A binder for this site on PurS, a subunit of bacterial phosphoribosylformylglycinamidine synthase, faces a problem of mixed chemistry. Greasy side chains lie across loops and helices, interspersed with charges, amides and exposed backbone. Covering the greasy parts releases water and is generally favorable, but any polar group covered along with them needs a new partner.

The target sequence was: MSDTAATVTTITAKVFVTLKPSVFDPQGNTIGEALLSMGYGAVEDVRQGKYFELTVRAGSSDEARRLAEEIADRLLANPVIESYRVEVASDKDAA

The starting design was a helical minibinder of 94 residues: GLYERFLEKAEEFARTDDPEEQLRLIEELVEIYEKLPREDVELKAEMLAFLRKAQASARMLEAKAEGNPAVARFFADQAQQYGREYRRFREQRQ

In each round, a script made one mutation in the reference, meaning the best design so far. Every gain, loss and tie described here is a computational estimate, and the structures too were computed rather than measured.

Round 1 tried L36I, in a binder loop where the leucine had no steady contact with the target. Predicted affinity decreased sharply, and the variant could not be placed on PurS with confidence. Direct contacts do not explain this. Isoleucine branches closer to the backbone than leucine, so it may have disturbed the loop or the binder's internal packing.

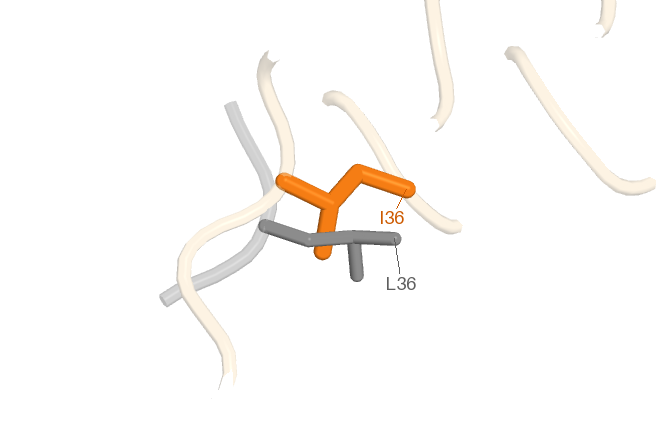
L36I laid onto the reference pose, with the old side chain in gray and the new one in orange; target residues, blue in these close-ups, are too distant to appear here. Only one of the repeated predictions is pictured each time, with dashes for its possible hydrogen bonds; the discussion ignores those that don't recur across predictions.

Round 2 made R90K in binder helix 4, replacing an arginine that had no regular partner on the target. The predicted effect was neutral, and the reference stayed as it was. Lysine found no partner either, and keeping a long, positive side chain away from the interface probably changed little.

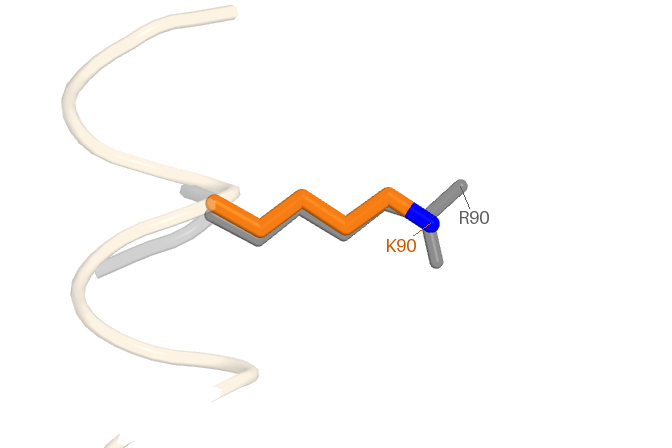
R90K, with no target residue near enough to draw.

In round 3, D40E lengthened an acidic loop residue of the binder that made no lasting contact with PurS. The variant came out ahead in the prediction and became the reference, so E40 was carried forward. The glutamate made no lasting contact either, leaving the gain unexplained by its own interactions with the target. It might have better suited the loop leading into helix 3.

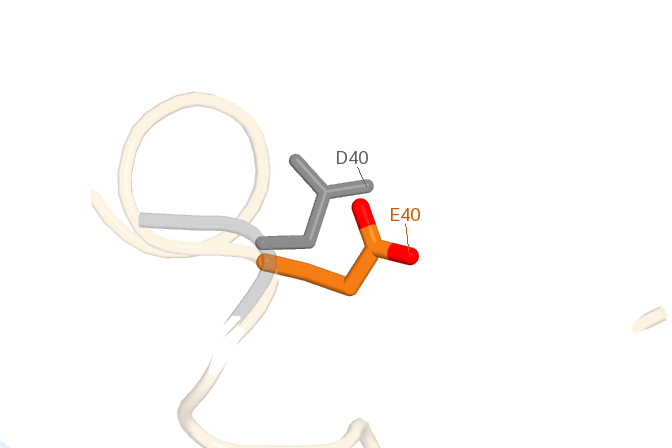
D40E, with no target residue within drawing range.

Round 4 reversed a charge in the same loop with R38E, where the arginine had rested against target F24. The predicted effect was strongly negative, and no reliable bound arrangement emerged. Arginine can lay its long chain and flat, positive tip against an aromatic ring, and the shorter, negative glutamate was probably a poor substitute.

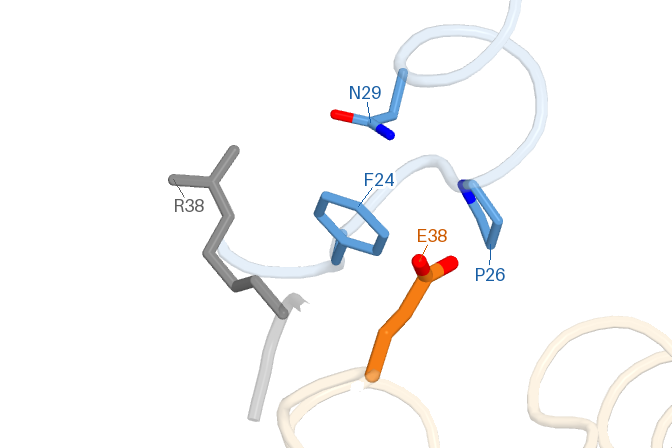
R38E laid onto the reference pose, with target F24, P26 and N29.

Round 5 introduced R52H in binder helix 3. The arginine had formed a salt bridge with target E82 while sitting near the like charge of target K50. Predicted affinity decreased. Histidine lay against target I81 and E82, and binder Q55 and R59 gained contact with target P79, but the salt bridge was gone. The added packing apparently did not repay that loss.

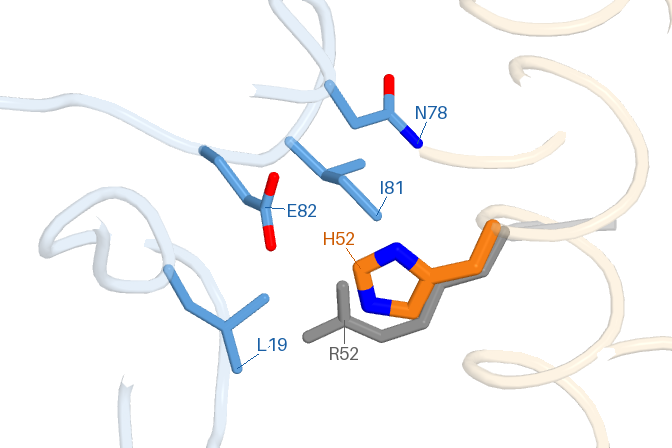
R52H among target L19, N78, I81 and E82.

Round 6 tested E34D in binder helix 2, where the glutamate only grazed target S22 and V23. This design came out behind in the prediction. Aspartate brushed the same residues, while binder R59 lost its hydrogen bond to the backbone of target A77. The local contacts offer no explanation, though aspartate is less comfortable in helices and might have shifted the binder's fit.

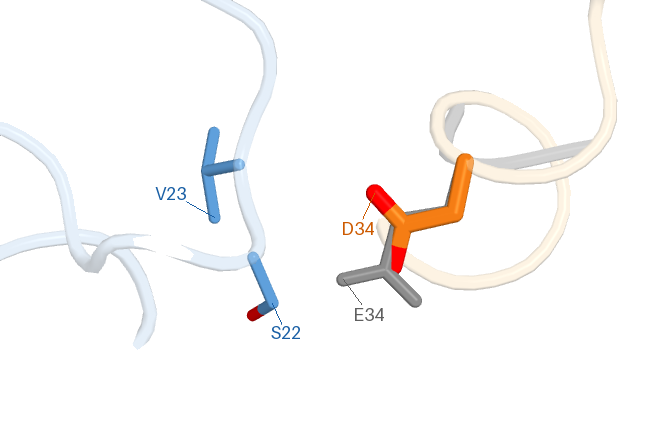
E34D beside target S22 and V23.

Round 7 brought L48N to binder helix 3, where the leucine had nestled against target L19 and P26. Predicted affinity decreased steeply. With no trustworthy model of the complex, the new contacts were unknown. A likely cause is that asparagine put a polar amide against hydrocarbon side chains that could offer it no hydrogen bonds.

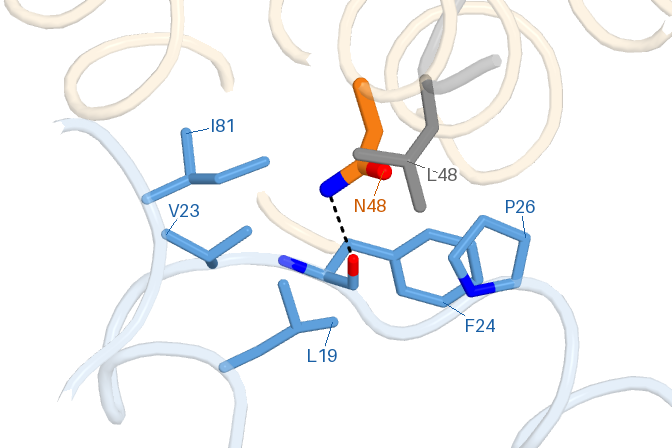
L48N with target L19, V23, F24, P26 and I81.

In round 8, F74H exchanged one ring for another in binder helix 4, where the phenylalanine had leaned on target L75. The variant came out far behind in the prediction, and its placement on PurS was uncertain. Histidine is smaller and much more polar, which suggests that L75 needed a hydrophobic neighbor and that a ring alone was not enough.

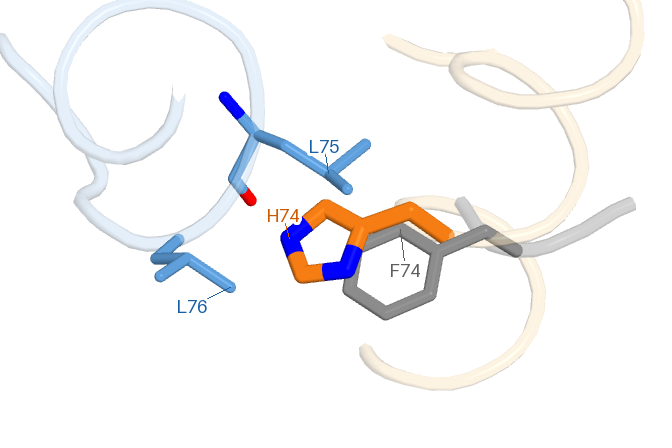
F74H laid onto the reference pose, with target L75 and L76.

Round 9 made V71D in the same helix, at a valine that only skimmed target L75. The predicted effect was negative and large. Aspartate did form a salt bridge with target R74, but binder Y33 lost its packing against target V23. A charge beside a greasy patch may have cost more than the new pairing returned, since salt bridges must compete with water for both partners.

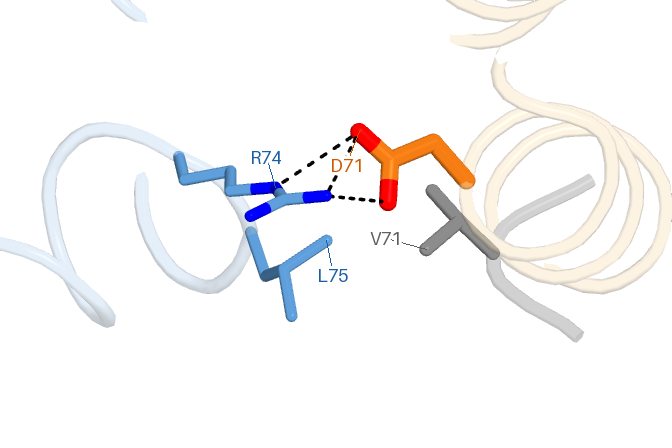
V71D near target R74 and L75.

Round 10 tried K44N in binder helix 3, where the lysine lay along target F24 and P26. Predicted affinity was essentially unchanged, and the reference kept K44. Asparagine touched the same residues, and binder R52 no longer sat close to target K50. Position 44 seemed to need neither lysine's charge nor its full length.

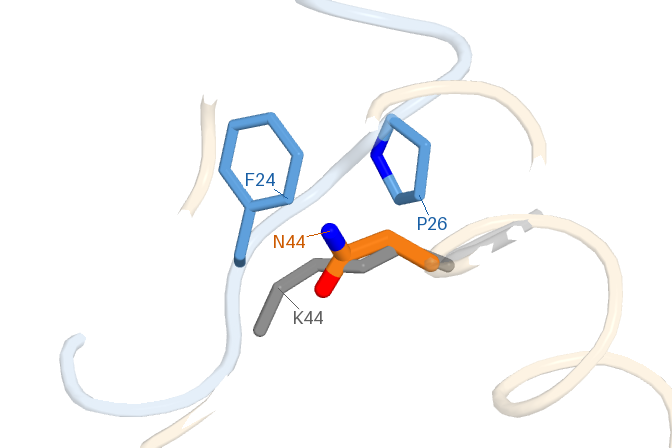
K44N next to target F24 and P26.

Round 11 placed Q55R further along that helix, where the glutamine had sat against target N78. There was a large decrease in predicted affinity. Arginine still touched N78, but binder I26 lost contact with target V80, and binder R52 was no longer near target K50. The longer, charged side chain may have nudged the neighboring surfaces apart.

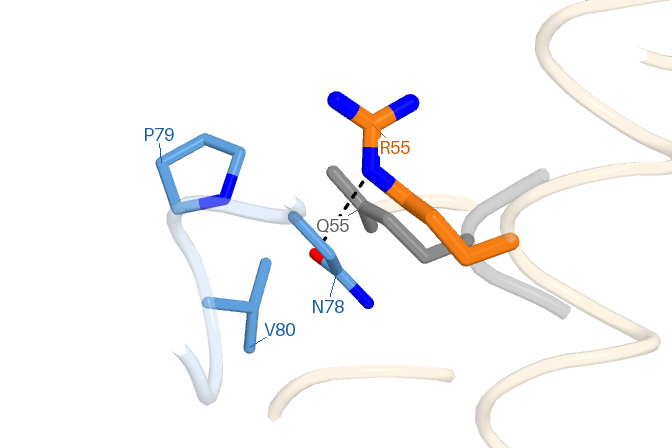
Q55R with target N78, P79 and V80.

Round 12 made R52Q, returning to the binder arginine that paired with target E82 near K50. The variant came out behind in the prediction. Glutamine hydrogen-bonded to target N78 and E82 and touched I81, while binder R59 gained contact with target P79. As with histidine, neutral polar contacts seemed an incomplete replacement for the charge pair.

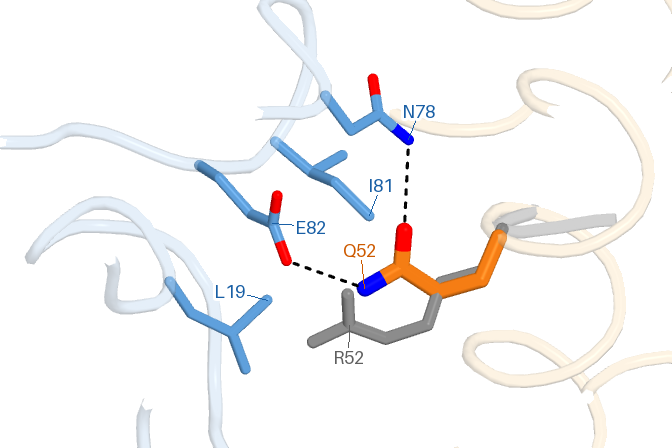
R52Q among target L19, N78, I81 and E82.

In round 13, A45G changed an alanine of binder helix 3 whose methyl group met target P26. Predicted affinity decreased greatly, and the variant had no dependable position on the target. Glycine has no side chain to set against the proline ring and also tends to loosen helices, so either effect could have been responsible.

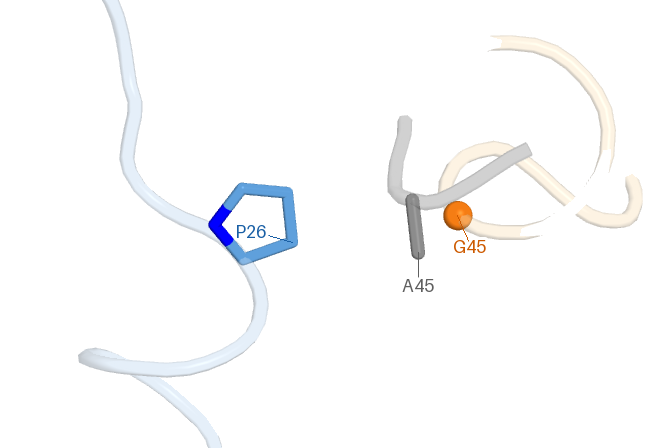
A45G laid onto the reference pose, with target P26.

Round 14 tested R52I, putting a hydrocarbon side chain in place of the binder's salt-bridge partner for target E82. The predicted effect was strongly negative. Isoleucine packed against target I81 but offered nothing to E82. Together, the variants suggested that engaging E82 mattered: a positive charge did best, neutral polar residues that still reached it did less well, and a purely greasy one did worst.

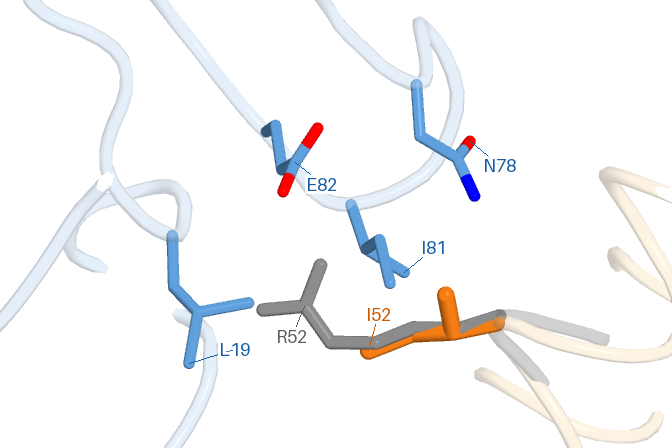
R52I among target L19, N78, I81 and E82.

Round 15 made F75M in binder helix 4, at another phenylalanine in contact with target L75. Predicted affinity decreased, although methionine kept that contact. Its flexible chain may have covered the leucine less effectively than a broad, rigid ring.

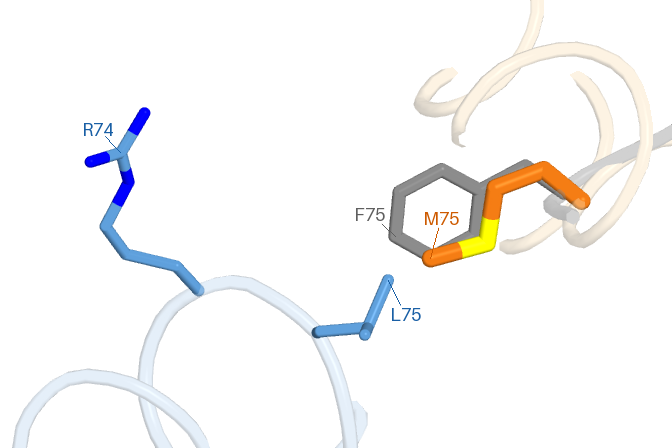
F75M beside target R74 and L75.

Round 16 introduced R59Y in binder helix 3. In the reference, this arginine donated hydrogen bonds to the backbone of target D73, R74 and A77. The design came out far behind in the prediction. Tyrosine rested on target P79 and made none of those bonds. Arginine's branched, positive tip can serve several carbonyl oxygens at once, which probably suited this stretch where a target helix gives way to a loop.

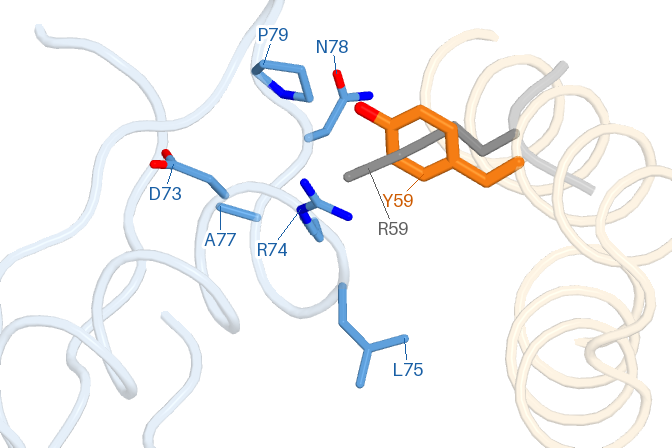
R59Y with target D73, R74, L75, A77, N78 and P79.

Round 17 tried I26Y in binder helix 2, where the isoleucine had pressed against target V80. Predicted affinity increased, and the variant became the reference. Tyrosine kept the V80 contact and added a hydrogen bond to target N78, although binder R59 lost its bonds to the backbone of target D73 and A77. A ring tipped with a hydroxyl plausibly suited a spot where a greasy side chain and an amide lie close together.

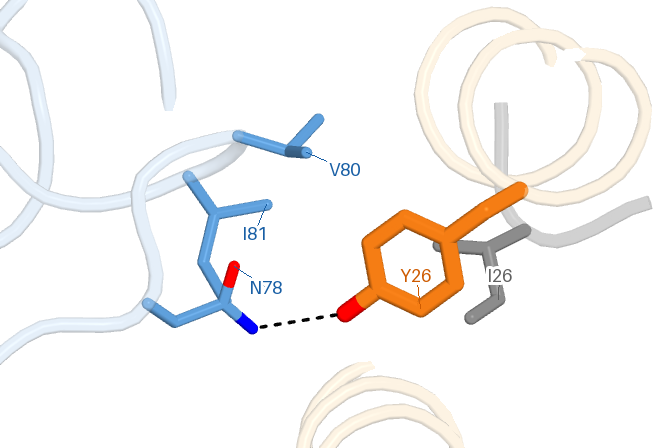
I26Y with target N78, V80 and I81.

The best design overall combined D40E and I26Y. It came out far ahead of the starting design in the prediction, and its interface was modelled with confidence.

Its sequence was: GLYERFLEKAEEFARTDDPEEQLRLYEELVEIYEKLPREEVELKAEMLAFLRKAQASARMLEAKAEGNPAVARFFADQAQQYGREYRRFREQRQ

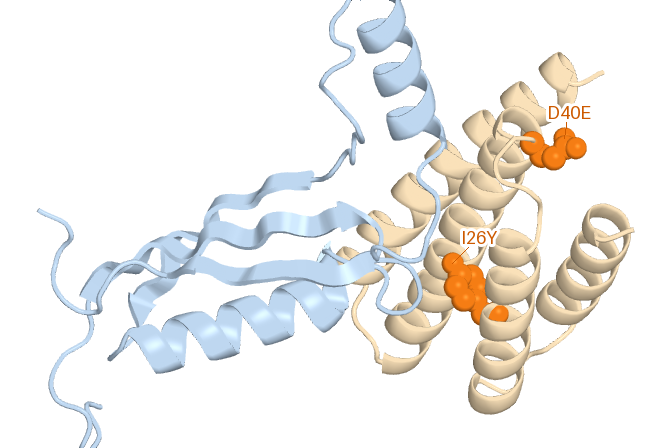
The whole final complex, with the target in pale blue, the binder in pale orange and the side chains introduced by I26Y and D40E as orange spheres.

Against this target, the predictions favored close-fitting cover for the hydrophobic patches. Around target L19, F24 and P26, that meant a leucine at binder position 48, an alanine at 45 and an arginine at 38, while position 44 accepted asparagine as well as lysine. Target L75 was better served by phenylalanines at 74 and 75 than by the polar or flexible replacements tried. Binder V30 and V41 covered target I81 and P26, and binder Y33 bonded to the backbone of target F24, but these positions were never varied.

For the polar groups, the predictions favored specific partners: an arginine at binder position 52 for target E82, despite nearby K50, an arginine at 59 for the backbone around target R74, and glutamine over arginine at 55 beside target N78. At binder position 26 they favored a tyrosine, which met both target V80 and N78. At or beyond the edge of the interface they preferred binder E34, L36 and E40, for reasons the contacts left open.

The changes to avoid, by these estimates, were swapping hydrophobic residues for polar or charged ones beside the greasy patches, putting glycine at binder position 45, reversing the charge at 38, and trading the polar interactions of R52 or R59 for packing alone.